The target was PRTRC system protein E from a Candidatus Competibacteraceae bacterium.

Target sequence: MSLLRDLAACLGVGERLRLELHVEDEDAGVLTLLAQPLLPAAPAGQDADAQRLRAALAHPVCLRGTPEQLDAEGSATLQRYAEQRRALHTAATELAALDTAIQQAQQTVREKRQKATAAPPKPATDPPAPTPAPTDNPDSLF

Starting nanobody, numbered sequentially along the chain: EVQLVESGGGLVQAGGSLRLSCVASGITISKHQTAWYRQPPGNERDWVATIFGGLTFYADSVKGRFTVSRDNAKNTLYLQMNSLEPEDTATYYCWDNHNMIWGQGTLVTVSS

Co-folded model of the target and the binder:
Amino acid sequence: MSLLRDLAACLGVGERLRLELHVEDEDAGVLTLLAQPLLPAAPAGQDADAQRLRAALAHPVCLRGTPEQLDAEGSATLQRYAEQRRALHTAATELAALDTAIQQAQQTVREKRQKATAAPPKPATDPPAPTPAPTDNPDSLF
Amino acid sequence: EVQLVESGGGLVQAGGSLRLSCVASGITISKHQTAWYRQPPGNERDWVATIFGGLTFYADSVKGRFTVSRDNAKNTLYLQMNSLEPEDTATYYCWDNHNMIWGQGTLVTVSS
């Protein structure tokens, strides 16, 4: 039961887990368990950083041992794996939030430029120079 | 400082073979779960193979054709790719699960 709880803790909403169990040594009772996460479909137009995070989230975990060893010792491996996946999900959320903020800032700059060039100036003023937009390249995440 | 550097990519005819290398620094590769991924042009980066301890695992699409291994003395991960098909064309990346870090990638092009 603890192994199943540990496996379930590895997944976020909308994800599935493909399990592959191999009998390696029937006399010694040694098994290998591969757990492969399956992610929901990627959004269109993901940049390179988002693609790298998704690839990392799809990384499988492997456990080897007798059923007793898997039940007892597999928990620490799965807990570390779940921690890694939570960190990756947090990074993906932060990347998406950053991209949204950049898009909103760029839209705000475009709107201020349009107002500055469209409105009649008050006496003796030129429109201010445009503010450079933040870069759209999120490679700084790595 | 942890770094992974892939090499060995190039142009090869269908049916041919290549061996990729990933030299690690700043980690002891035998103590980590490490993997190969590939990113075909215009597609997502897909898992290819994983090695951890004495165990190796493969994606269905490469099973029987690709072999992951390592040389602990050289701190290097290898991917032996045999019977290459045009669908294997991709940039291949090395991944270290512990530090969550990628290499720069090495391009493999398989011509038909």

All structures and binding effects here were predicted rather than measured, and may be mistaken.

The first mutant was Q33Y+A35G+N97H. In the binder's CDR1, Q33 hydrogen-bonded to target H59 and the backbone of P60, while A35 grazed H59. In CDR3, N97 rested against target H59 and made a backbone hydrogen bond to Q84. Together the mutations were expected to weaken the complex. No reliable pose emerged, and the cost could not be assigned to any one change.

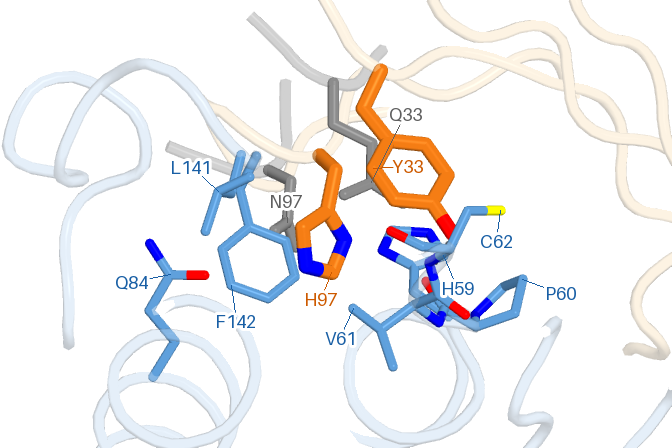
Q33Y and N97H near target H59, P60 and Q84, with old side chains in gray, new ones in orange and target residues in blue. Here and below, any dashes link polar atoms that lie close in one sampled model; the text counts only contacts that most of the models share.

L55Q+F57W+M100P changed three hydrophobic contacts. In CDR2, L55 lay against target T32 and R64, and F57 against T32, L34 and C62; in CDR3, M100 met target Q84 and L88. Predicted binding was weaker than in the starting design, which remained the baseline. The mutant could not be placed with confidence, though proline may have distorted CDR3.

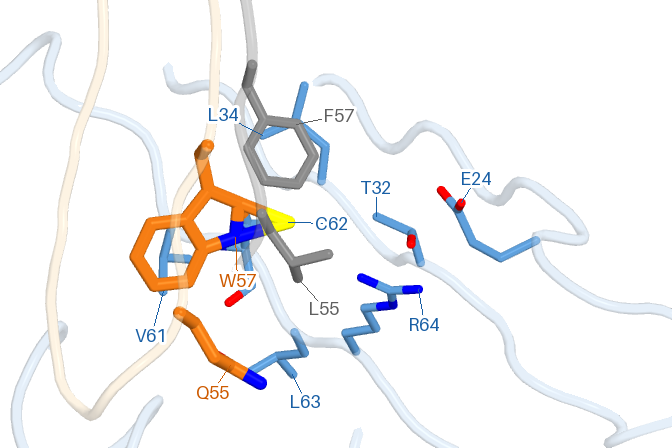
F57W and L55Q beside target T32, L34, C62 and R64.

Q33R+F57I+N97Y replaced two polar neighbours of target H59, along with the ring covering the target's strands. The computed affinity decreased. With the pose uncertain, I could only suspect that lost hydrogen bonds or poorer packing contributed.

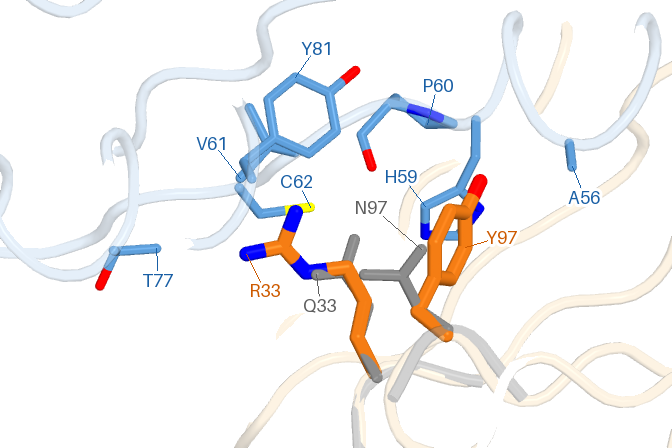
Q33R and N97Y laid onto the baseline pose, near target H59, P60 and Y81.

In H32Y+T50I+L55Q, binder H32 had no lasting target contact, T50 only brushed target H59, P60 and C62, and L55 leaned on target T32 and R64. This combination was expected to strengthen the complex, and it became the baseline. I50 now packed against target P60, Q55 skimmed target E24, and Y32 stayed unengaged. The binder's framework gained a hydrogen bond from W47 to target Q36 and lost one from Y37 to the H59 backbone. Isoleucine plausibly suited the nonpolar proline ring better than threonine had, but its effect was not isolated.

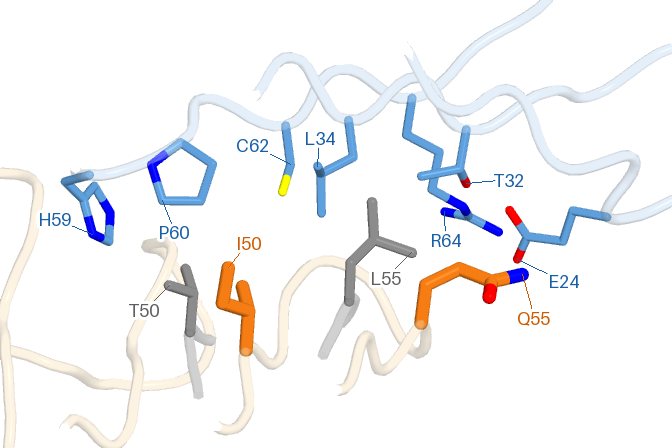
L55Q and T50I with target E24, T32, P60 and R64.

Q33Y alone replaced the amide that bonded to target H59 and the P60 backbone. Modelled binding was far weaker than in the baseline, with no dependable pose. Tyrosine can form hydrogen bonds too, but its long, rigid side chain probably could not reproduce glutamine's geometry.

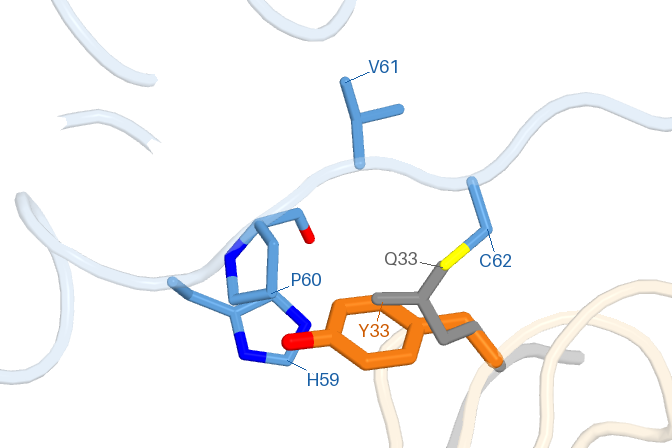
Q33Y laid onto the baseline pose beside target H59, P60, V61 and C62.

A35R+F57R+N97H altered the alanine next to target H59, the phenylalanine on the target's strands, and N97, which now hydrogen-bonded to H59. Predicted affinity fell sharply. There was no trustworthy pose to inspect, but two long, charged arginines would likely have been hard to bury at these sites.

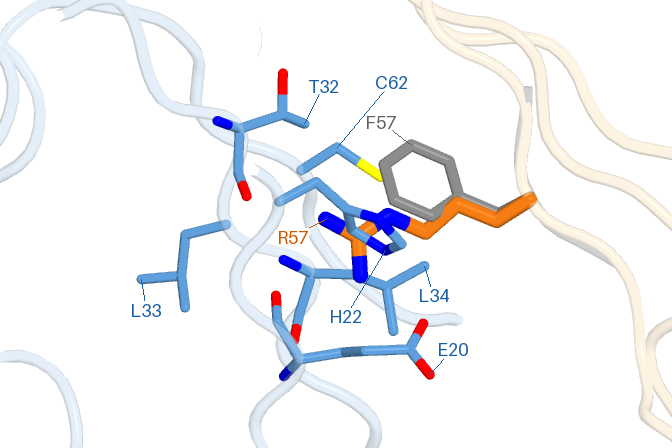
F57R laid onto the baseline pose near target T32, L34 and C62.

F52L exchanged a CDR2 ring that touched target C62 for an aliphatic side chain. The mutation was expected to leave the complex about as stable, and it was not kept. Leucine still reached C62, suggesting that this contact did not require an aromatic ring.

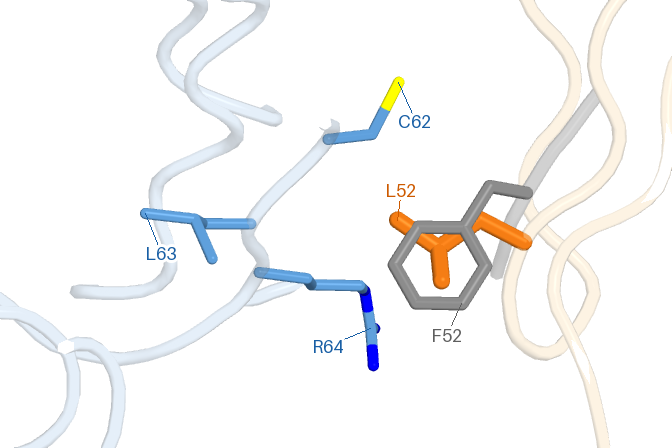
F52L next to target C62, L63 and R64.

Q33F+A35P+N97D changed three binder residues around target H59, two of them its hydrogen-bond partners. Binding was computed to be weaker than in the baseline, and the pose was unresolved. Phenylalanine could not supply glutamine's side-chain hydrogen bonds, although the proline or the new charge may also have mattered.

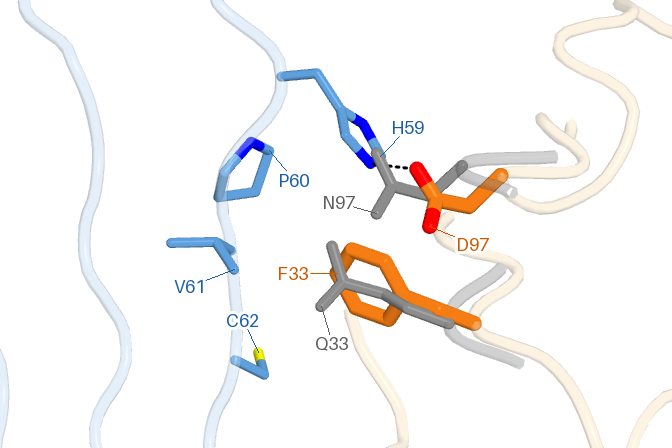
Q33F and N97D around target H59 and P60.

Q33L put a nonpolar residue of similar size in place of the glutamine bonded to target H59 and P60. Predicted affinity dropped steeply, again without a reliable pose. Taken with Q33Y, this suggested that the position depended on a well-placed polar group, and that filling the space was not enough.

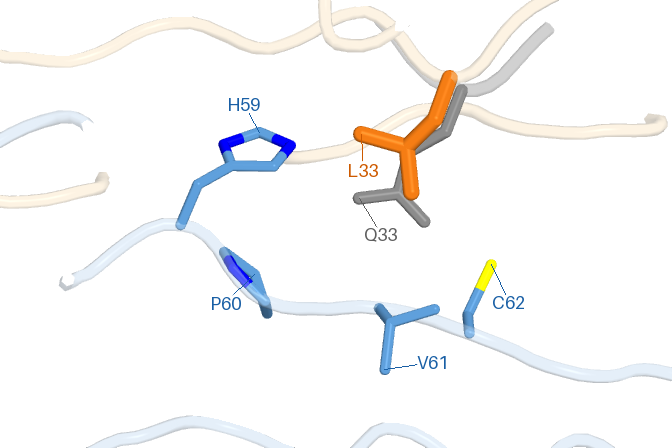
Q33L beside target H59, P60, V61 and C62.

I50Y enlarged the CDR2 residue resting on target P60. It was expected to weaken the complex. No convincing pose was found, but the ring may have been too bulky for the space that isoleucine filled.

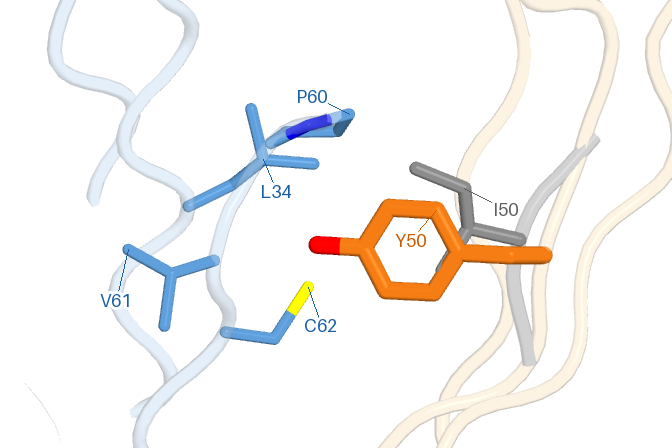
I50Y laid onto the baseline pose near target L34, P60 and C62.

G53S added a small side chain at a CDR2 position with no persistent target contact. Modelled binding was about as strong as in the baseline, so glycine stayed. The serine just reached target R64, apparently too lightly to matter.

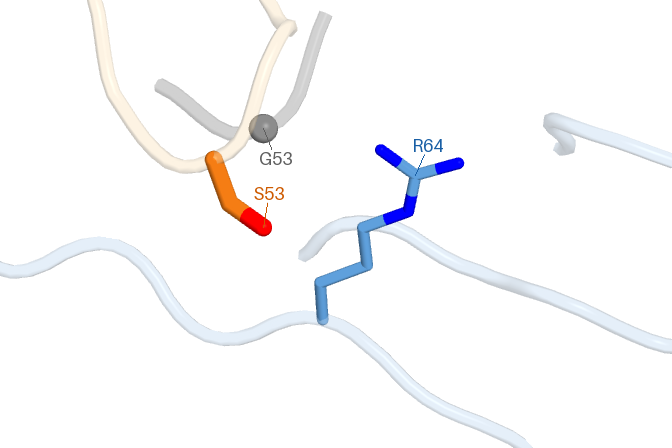
G53S and target R64.

Q33G+F57I+N97Y removed two amides that bonded to target H59 and trimmed the side chain over target T32, L34 and C62. The computed affinity decreased greatly, and the binder had no well-defined placement. This fitted the sensitivity of Q33, though the other mutations could have shared the blame.

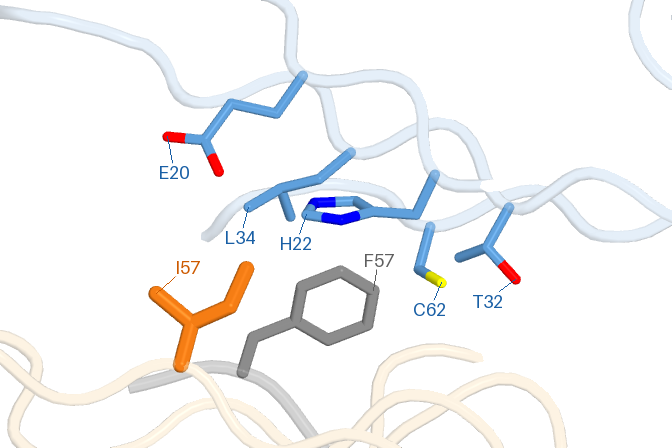
F57I facing target T32, L34 and C62.

G53K put a long, positive side chain in place of the same unengaged glycine. It was expected to strengthen the complex greatly, and it became the baseline. The lysine made no stable target contact, although binder N97 regained its backbone hydrogen bond to target Q84. The contacts did not readily explain so large a gain. A shift in loop conformation or longer-range electrostatics was possible, but the serine result argued that simply losing glycine was insufficient.

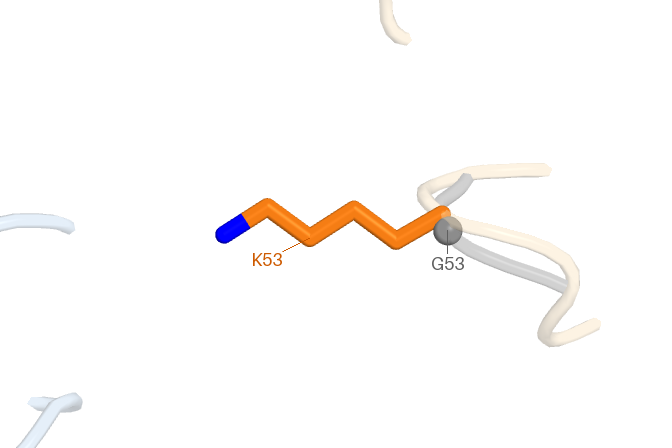
G53K, with the previous binder laid onto the new pose and no target residue close enough to draw.

F52E+G54D+M100L changed two CDR2 residues that had no consistent target contact in this baseline, plus the methionine against target Q84 and L88. Predicted binding was stronger than in the baseline, and all three mutations were carried forward. E52 and D54 remained unengaged, L100 kept both contacts, and binder W102 gained a hydrogen bond to the backbone of target R52. Leucine may have fitted the helix more snugly, or the acids may have acted indirectly; the effects could not be separated.

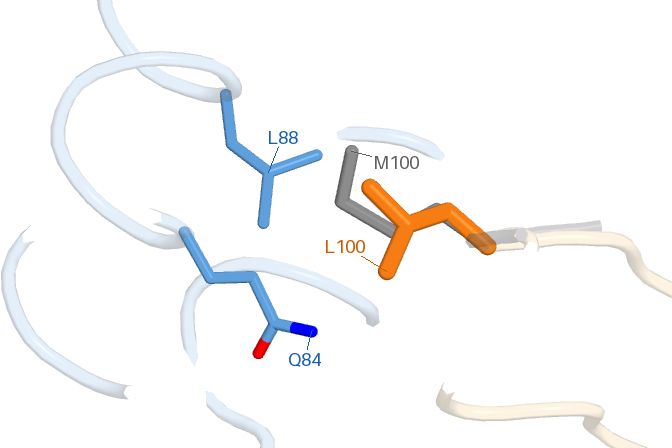
M100L against target Q84 and L88.

Before I50W+F57Y+N97T, binder I50 sat on target H59 and P60, F57 covered target T32, C62 and R64, and N97 held the backbone bond to target Q84. The mutant's predicted affinity fell markedly. W50 extended to C62, Y57 kept only C62, and T97 touched H59 but lost Q84. Packing increased around target H59 and A55, yet binder W47 left target L34, and binder Q55 and T56 lost their hydrogen bonds to R64. The bulky tryptophan may have wedged CDR2 away from the target's strands, though it was not tested alone.

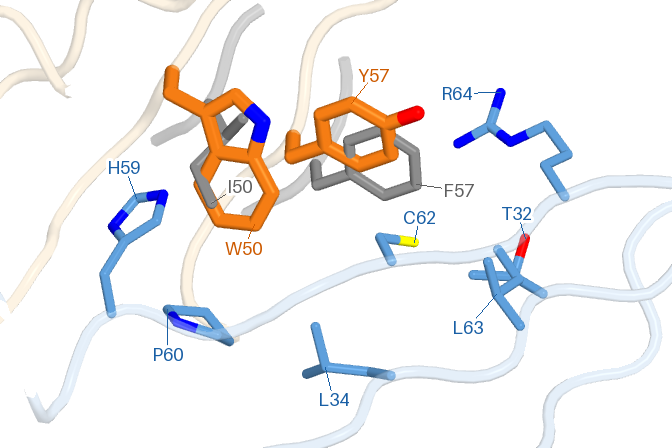
I50W and F57Y with target H59, P60, C62 and R64.

Q55N shortened a CDR2 side chain that lay against target R64 and hydrogen-bonded to its backbone. The complex was expected to be about as stable, and the baseline kept glutamine. Asparagine preserved the packing but not the bond, suggesting that this bond contributed little.

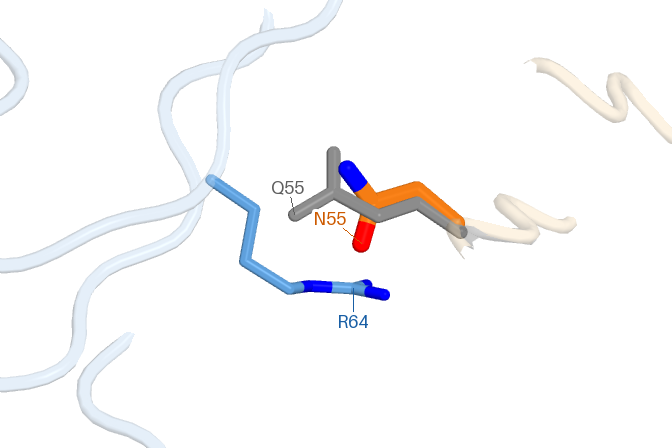
Q55N beside target R64.

A35P+F57W+N97T replaced the alanine grazing target H59, the ring on target T32, C62 and R64, and the asparagine bonded to target Q84. Modelled binding was weaker than in the baseline. P35, T97 and binder W95 all packed against H59, the Q84 bond survived, and W57 traded target T32 for L63. However, binder Q55 and T56 lost their bonds to target R64, as did W102 to target R52. The extra packing apparently did not make up for disturbing the fit elsewhere.

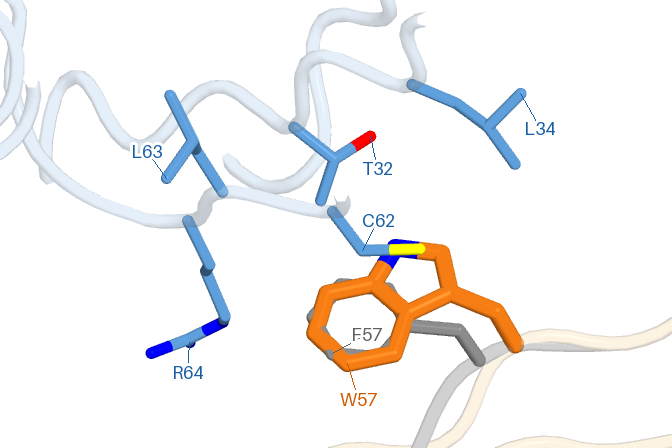
F57W among target T32, L34, C62, L63 and R64.

The best design overall carried H32Y+T50I+F52E+G53K+G54D+L55Q+M100L. It had a confidently modelled interface and was predicted to bind far better than the starting nanobody.

Final sequence: EVQLVESGGGLVQAGGSLRLSCVASGITISKYQTAWYRQPPGNERDWVAIIEKDQTFYADSVKGRFTVSRDNAKNTLYLQMNSLEPEDTATYYCWDNHNLIWGQGTLVTVSS

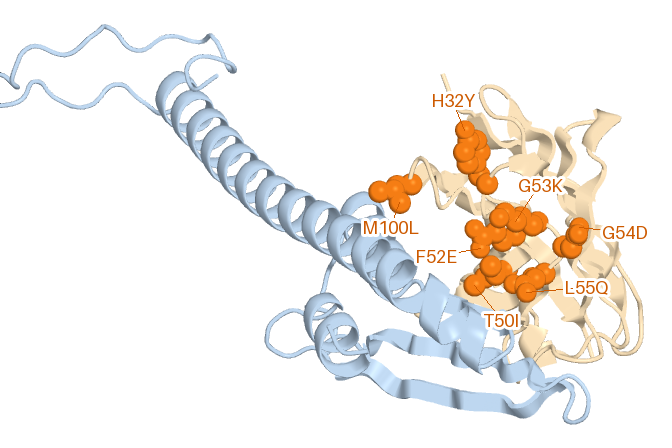
The final complex, with the target in pale blue, the binder in pale orange and side chains that differ from the start as orange spheres.

The predictions favored a binder that met target H59 with well-placed hydrogen bonds from Q33 and Y37. Glutamine at 33 was the clearest preference, since every mutant that replaced it fared worse. Beside it, they favored a medium-sized hydrophobic residue, I50, on target P60, and F57 across the target's strands, with the T56 backbone bonded to target R64. In CDR3, the preferred design kept N97 and placed the hydrophobic L100 against target Q84 and L88. Binder W47, W95 and W102 supplied further packing, while Q39 bonded to target Q51 and E44 formed a salt bridge with target R54, though none of these was varied.

CDR2 positions 52 to 55 offered the most freedom, and lysine at 53 was strongly favored despite lacking a direct partner. The predictions argued against large aromatics at 50 and, with less certainty because the mutations always came in combinations, against replacing A35, F57 or N97 or putting proline at 100. Added packing around target H59 brought no predicted benefit when CDR2 also lost its hydrogen bonds to target R64.